Designing a nanobody against a bacterial DUF503 protein

The target is a bacterial DUF503 domain-containing protein.

Target sequence: MVIGALLVDIHLPESCSLKAKRQHLRRLKDRLRNKLNVSIAEVGNNQLWQRTTVGICMIANEKRFVNQVLSKAVKQISEENGIVILDYSMEFF

Starting nanobody, numbered sequentially rather than by an antibody scheme: QLQLVESGGGLVQAGGSMRLSCAASRNIESNVMGWHRQAPGKQRELVAKIEGDKTYYADSVKGRFTISRDNTKNTVYLQMNSLKVEDTAVYYCAALDLLDLKRYWGQGTQVTVSS

In silico complex, binder last:
């Protein structure tokens, strides 16, 4: 059993309010959940208009498979208009 | 597997310009590339990031520094203009690999801005 946990630090340069940020992130989170078998939540920088930290995790039998799915999640985030990835960190349990 | 080598640092007078280069050992097109810096006695801080055509700059350098890349040369640049003594630090190239989720650092290059 392998659990992968990923934190992604994100800049949203065009976000003009907390409401706009949250709407954008809600659409992103829903799209990721629909395409990938992951749990996803905002876990930091919630009060900033142009920053957020997103937590993503999943469980599987093999570390390689967990890494592949979490990499797809990061790639989809990187392709999102109006989002810049500043950093990420990943741990396996 | 990804090696990063910085060059272009040195001594420069305040108000001057300098260009840093970061050569990567392989293709960086899918990477988030960036520059960080660490002044004596301070923590390493993010200076700039580039991902595709998207860029980010720290407030302290916005309007003075420009990050760019040349994917055919596997090289990232930091053009630093209107340099201040406060910009004195060791500058590190960094890569976030979005395919394997690993982070890579260069060895750093010293930039010293004299008044």
């Amino acid at each position: 059993m392998v659990i992968g946990a990923l934190l992604v630090d994100i800049h949203l340069p065009e976000s003009c309010s907390l409401k706009a940020k949250r709407q954008h992130l809600r659409r992103l989170k829903d799209r990721l959940r629909n395409k990938l078998n992951v749990s996803i939540a905002e876990v930091g920088n919630n009060q900033l208009w142009q920053r957020t930290t997103v937590g993503i995790c999943m469980i599987a039998n093999e570390k390689r498979f967990v890494n592949q799915v979490l990499s797809k999640a990061v790639k989809q985030i990187s392709e999102e208009n109006g989002i810049v990835i500043l950093d990420y960190s990943m741990e396996f349990f | 597997q990804l090696q990063l080598v910085e060059s272009g640092g040195g001594l420069v007078q305040a108000g001057g310009s300098m260009r840093l280069s970061c050569a990567a050992s392989r293709n960086i097109e899918s990477n988030v590339m960036g520059w960080h810096r660490q002044a004596p006695g301070k923590q390493r801080e993010l200076v700039a990031k580039i991902e595709g055509d998207k860029t980010y700059y720290a407030d302290s350098v916005k309007g003075r520094f420009t990050i760019s890349r040349d994917n055919t040369k596997n090289t990232v640049y930091l053009q630093m203009n209107s340099l201040k003594v406060e910009d004195t630090a060791v500058y590190y190239c960094a890569a976030l690999d979005l395919l394997d989720l690993k982070r890579y650092w260069g060895q750093g290059t010293q930039v010293t801005v004299s008044s």

Every structure and binding verdict here comes from prediction, and none from measurement.

The starting nanobody is the first template, the design each variant is compared with. The swap D97->L replaces a CDR3 aspartate whose backbone hydrogen-bonds to target Y88. Weaker or stronger: the predicted binding? Weaker. The design has no reliable pose. Leucine could make the same backbone bond, so the aspartate side chain may help shape the loop.

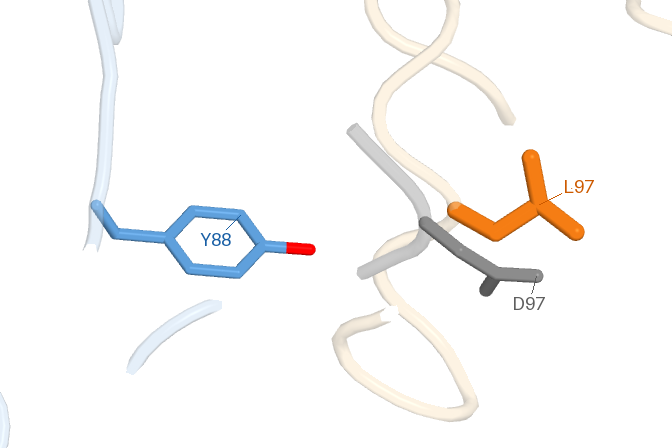
D97->L beside target Y88, with the old side chain in gray, the new one in orange and the target in blue. These views use one predicted model apiece and draw its polar contacts as dashes; the text counts only contacts that most of the models share.

Binder Y56, in CDR2, rests against target H11 and L86, while R103, in CDR3, forms a salt bridge with target D87 and a hydrogen bond to the Y88 backbone. Is a design with Y56->D and R103->S expected to bind worse? No, about equally, so the template stays. The nanobody sits differently, with D56 grazing target M1 and S103 against target F93. The new pose may offset the lost contacts, so neither old residue is shown to be dispensable.

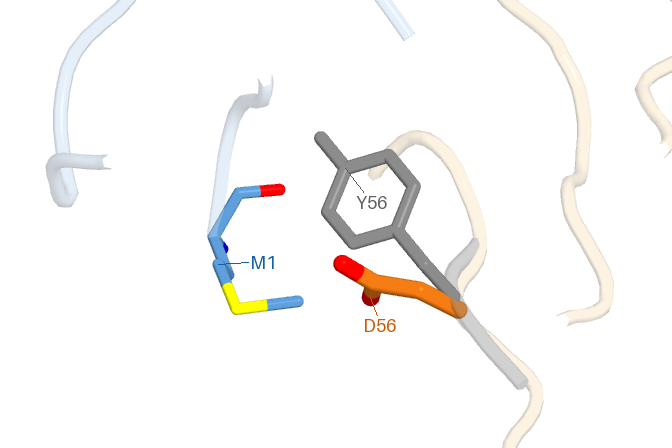
Y56->D near target M1, with the old binder laid onto the new pose.

Binder E51, in CDR2, lies against target S78 and hydrogen-bonds to both it and the backbone of target I85. If E51->Y were made, would you predict a stronger or weaker binder? Stronger, and this design becomes the template. Y51 keeps only the packing against S78. Elsewhere, binder K54 gains a hydrogen bond to the target E80 backbone and the binder L98 backbone gains one to target S71, while binder K102 loses its bond to target Y88. Removing the charge may let neighboring residues settle more favorably.

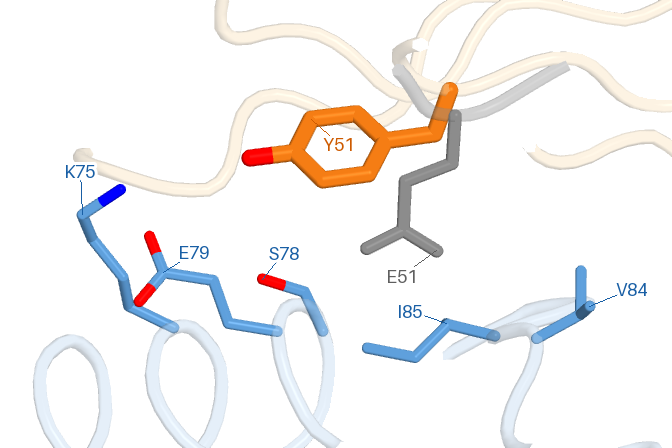
E51->Y among target K75, S78, E79, V84 and I85.

The next design pairs Y51->D with L101->E. Binder Y51 touches target S78, and L101, in CDR3, nestles among target L70, S71, V74, Y88 and M90. Weaker or stronger: the modelled binding? Weaker. In an altered pose, D51 forms a salt bridge with target R51, and E101 finds no lasting partner. A charge probably suits the leucine's largely nonpolar pocket poorly, though either swap could be responsible.

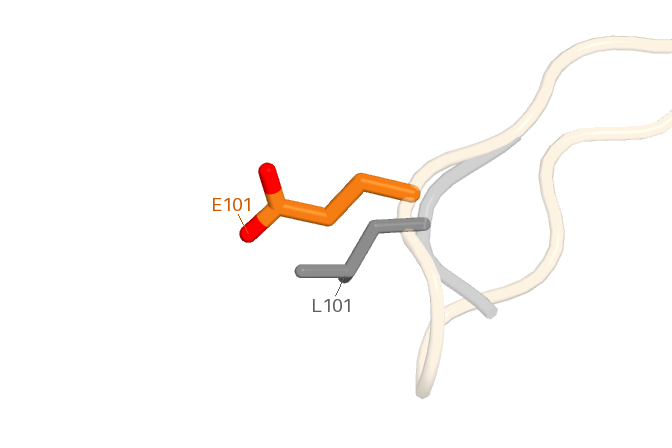
L101->E, with the old binder laid onto the new pose and no target residue close enough to draw.

In the template, which still carries Y51, CDR3 residue L98 leans on target Y88, and its backbone hydrogen-bonds to target S71 and Y88. Is the L98->N design predicted to bind worse? Yes, much worse. No convincing pose emerges. Asparagine is close to leucine in size but polar, which suggests that the aromatic ring needs a greasy neighbor.

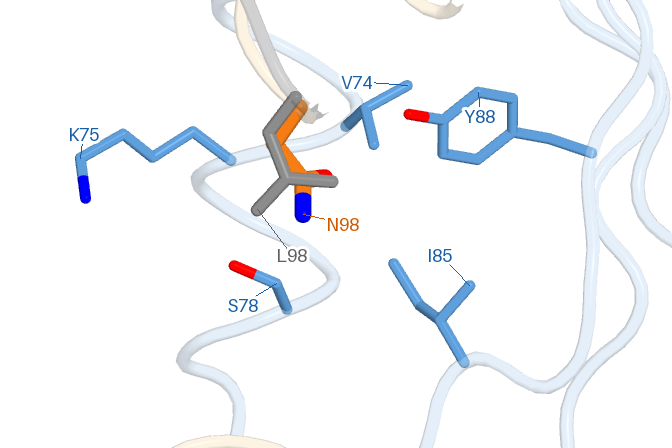
L98->N laid onto the template's pose, near target V74, K75, S78, I85 and Y88.

Binder Y56 still lies against target H11 and L86. If Y56->D were made alone, would you expect a stronger or weaker binder? Far weaker. The nanobody cannot be placed with confidence. A short, charged side chain probably cannot cover the surface that the ring does. The earlier design that tolerated this swap also had E51 and S103, and it took a different pose.

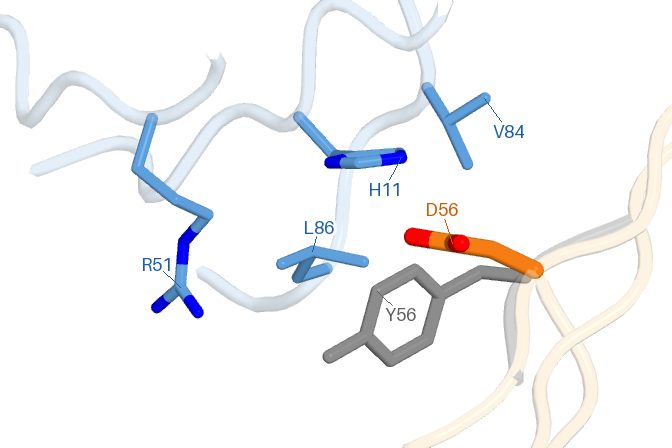
Y56->D laid onto the template's pose, near target H11, R51, V84 and L86.

The swap L98->E puts an acid in place of the binder leucine resting on target Y88. Weaker or stronger: the computed binding? Much weaker, with no dependable pose. Although target K75 is nearby, any attraction to it apparently fails to repay the loss of nonpolar packing.

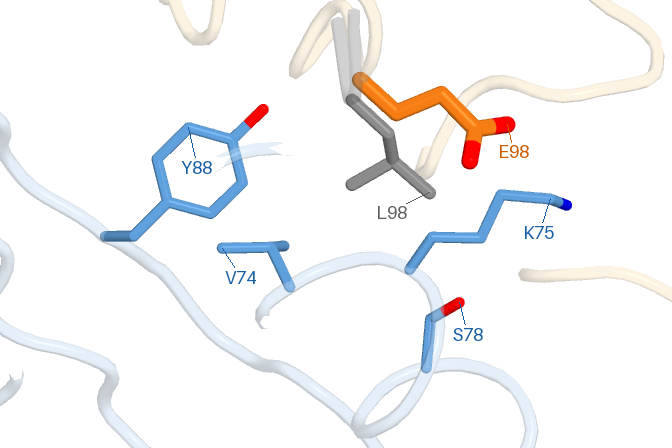
L98->E laid onto the template's pose, near target V74, K75, S78 and Y88.

Binder D100, in CDR3, only brushes target N67. Is the D100->T design expected to bind worse? Yes, far worse, and its placement is uncertain. So slight a contact does not explain the loss. The aspartate may support the loop's shape or supply a useful charge.

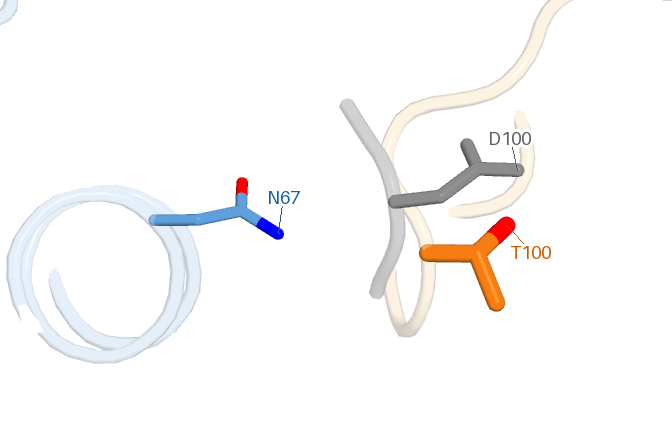
D100->T beside target N67.

Binder L96, in CDR3, presses against target D87 and Y88. If L96->V were made, would you predict a stronger or weaker binder? Much weaker. No trustworthy pose is found. Valine is still nonpolar, but it is shorter and branches closer to the backbone, so it may fall short of the target's strand.

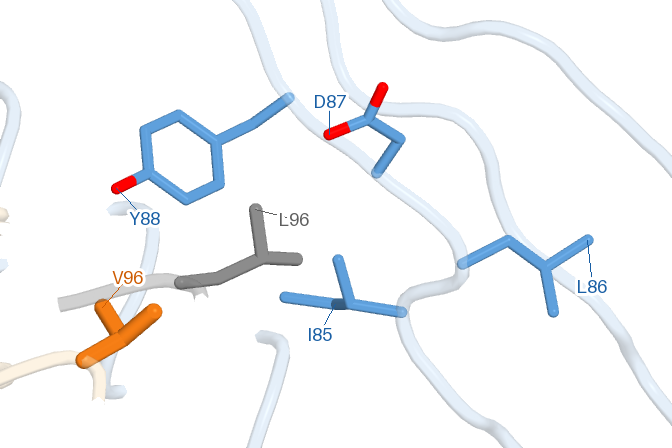
L96->V beside target I85, L86, D87 and Y88.

Together, L96->K and L101->E replace two binder leucines, the first on target D87 and Y88 and the second in the pocket around target V74 and M90. Weaker or stronger: the predicted binding? Far weaker, without a settled pose. Lysine might in principle pair with D87, but burying two charges is probably too costly. Their separate effects cannot be told apart here.

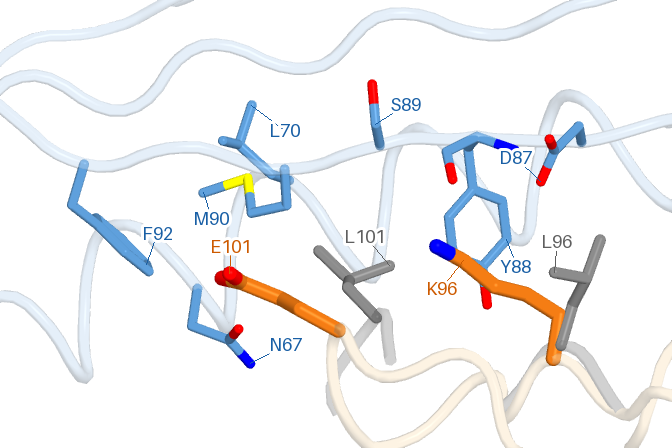
L96->K and L101->E laid onto the template's pose, near target residues including L70, D87, Y88 and M90.

Binder L101 fills that pocket, and binder R103 pairs with target D87. Is a design with L101->K and R103->E predicted to bind worse? Yes, much worse. It has no credible pose. One swap brings a charge to a nonpolar site and the other sets an acid opposite an acid, so either or both could be to blame.

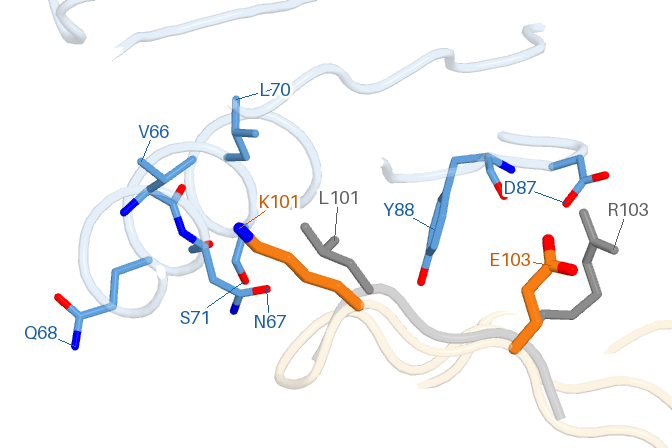
L101->K and R103->E laid onto the template's pose, near target residues including N67, L70, S71, D87 and Y88.

Return to binder L96, which sits on target D87 and Y88. If L96->F were made, would you expect a stronger or weaker binder? Far weaker, with no reliable placement. The ring may be too bulky or rigid. Taken with the valine result, this suggests that leucine's shape matters as well as its greasiness.

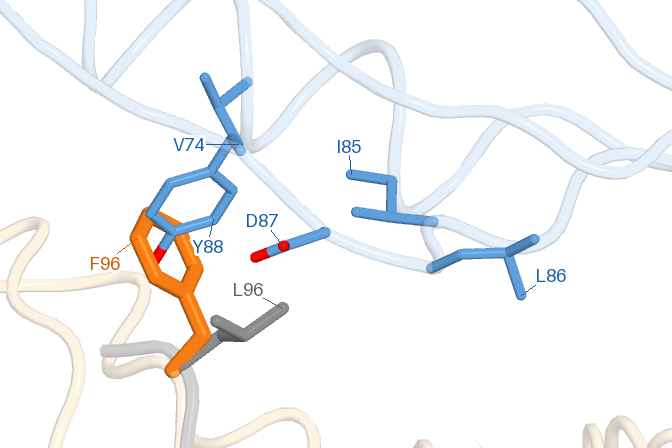
L96->F laid onto the template's pose, near target V74, I85, L86, D87 and Y88.

The swap L98->V shortens the binder side chain lying against target Y88 and keeps it nonpolar. Weaker or stronger: the modelled binding? Much weaker. The pose is again uncertain. Since asparagine and glutamate also fare badly here, the position seems to need both leucine's reach and its nonpolar surface.

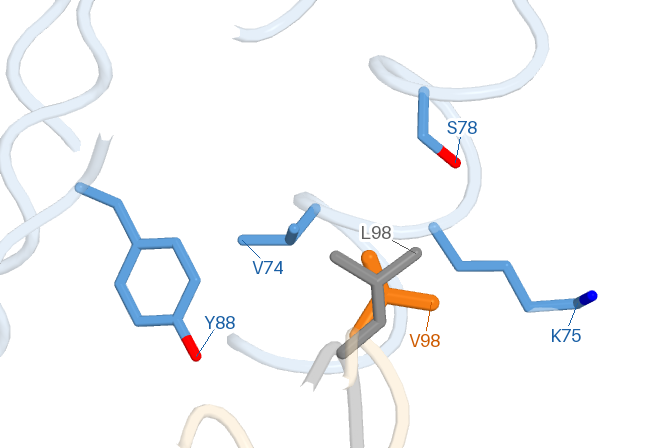
L98->V near target V74, K75, S78 and Y88.

Now binder L101, which touches target L70, S71, V74, Y88 and M90, changes on its own. Is the L101->K design expected to bind worse? Yes, far worse, with no convincing pose. This swap is enough to do the damage even with binder R103 intact, probably because a charged amine must shed water to enter the pocket.

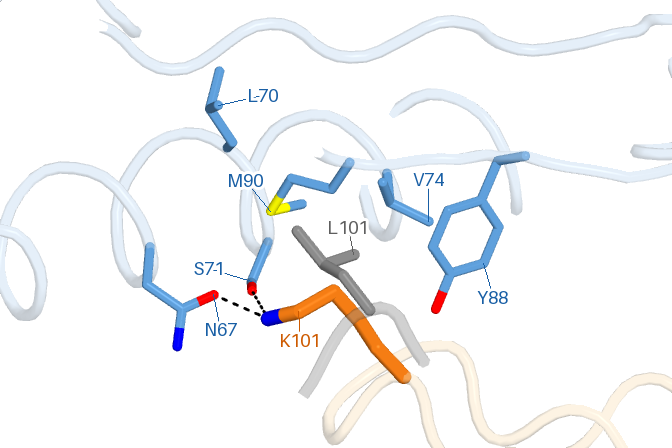
L101->K among target N67, L70, S71, V74, Y88 and M90.

The same pocket leucine next changes along with binder R103, the partner of target D87. If L101->Y and R103->K were made, would you predict a stronger or weaker binder? Much weaker. No pose can be trusted. Tyrosine may overfill the pocket, and lysine keeps the charge but lacks arginine's broad hydrogen-bonding head. Neither swap is tested alone.

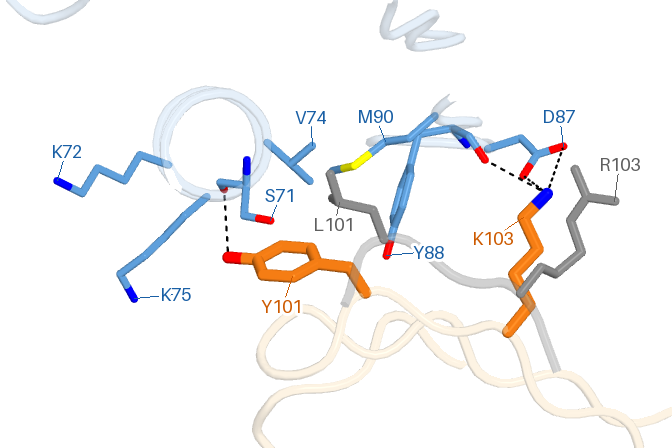
L101->Y and R103->K near target residues including S71, V74, D87, Y88 and M90.

Another design combines Y51->H with L99->D. Binder Y51 rests on target S78, and L99, in CDR3, hydrogen-bonds through its backbone to target N67. Weaker or stronger: the predicted binding? Far stronger, and both swaps enter the template. H51 only grazes S78. D99 keeps the backbone bond and adds a salt bridge to target K75, against which binder L98 now also packs. The new charge pair is a plausible cause, but its share cannot be separated from that of H51.

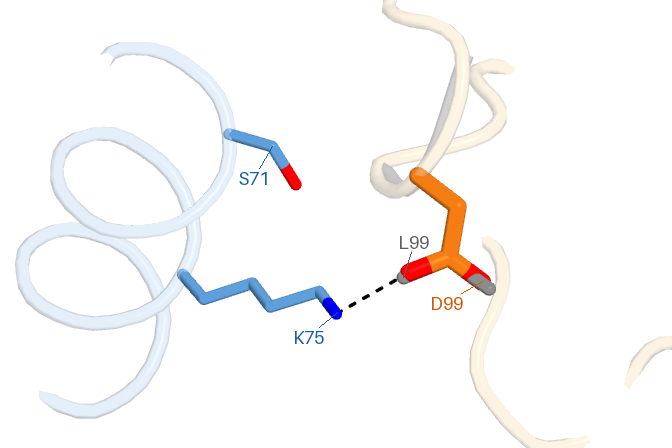
L99->D beside target S71 and K75.

This last design is the best overall, differing from the start by E51->H and L99->D. It is predicted to bind far better than the starting nanobody, although confidence in its modelled interface is only moderate.

Final sequence: QLQLVESGGGLVQAGGSMRLSCAASRNIESNVMGWHRQAPGKQRELVAKIHGDKTYYADSVKGRFTISRDNTKNTVYLQMNSLKVEDTAVYYCAALDLDDLKRYWGQGTQVTVSS

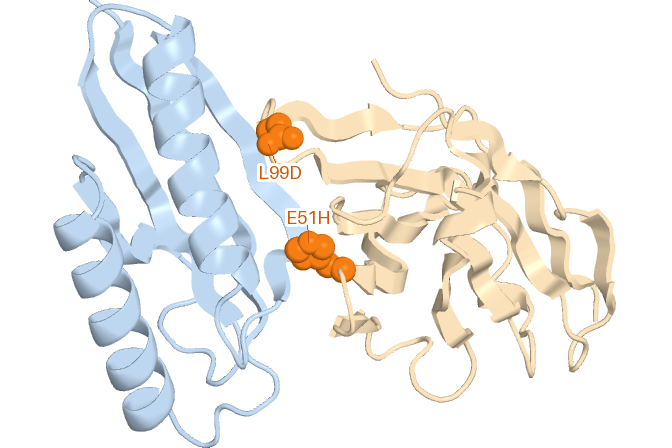
The final complex, with the target in pale blue, the binder in pale orange and the side chains from E51->H and L99->D as orange spheres.

Against this target, the predictions favor a CDR3 with leucines at 96, 98 and 101, gathered around target Y88 where a strand meets a helix. Binder L101 fills the pocket lined by target L70, S71, V74, Y88 and M90. Complementary charges flank this core, with binder D99 facing target K75 and binder R103 facing target D87, though neither is tested alone.

Outside CDR3, the favored pose sets the ring of binder Y56 against target H11 and L86. Binder L46 and K49 also touch L86, and binder K54 hydrogen-bonds to the target backbone at S78, E80 and I83, but these three are never varied. At binder position 51, the better designs carry tyrosine or histidine rather than an acid.

The predictions disfavor charged or polar side chains in place of the three core leucines, as well as a shorter one at 96 or 98 or a bulkier one at 96. They also favor keeping binder D97 and D100, whose side chains seem to matter more than their contacts suggest.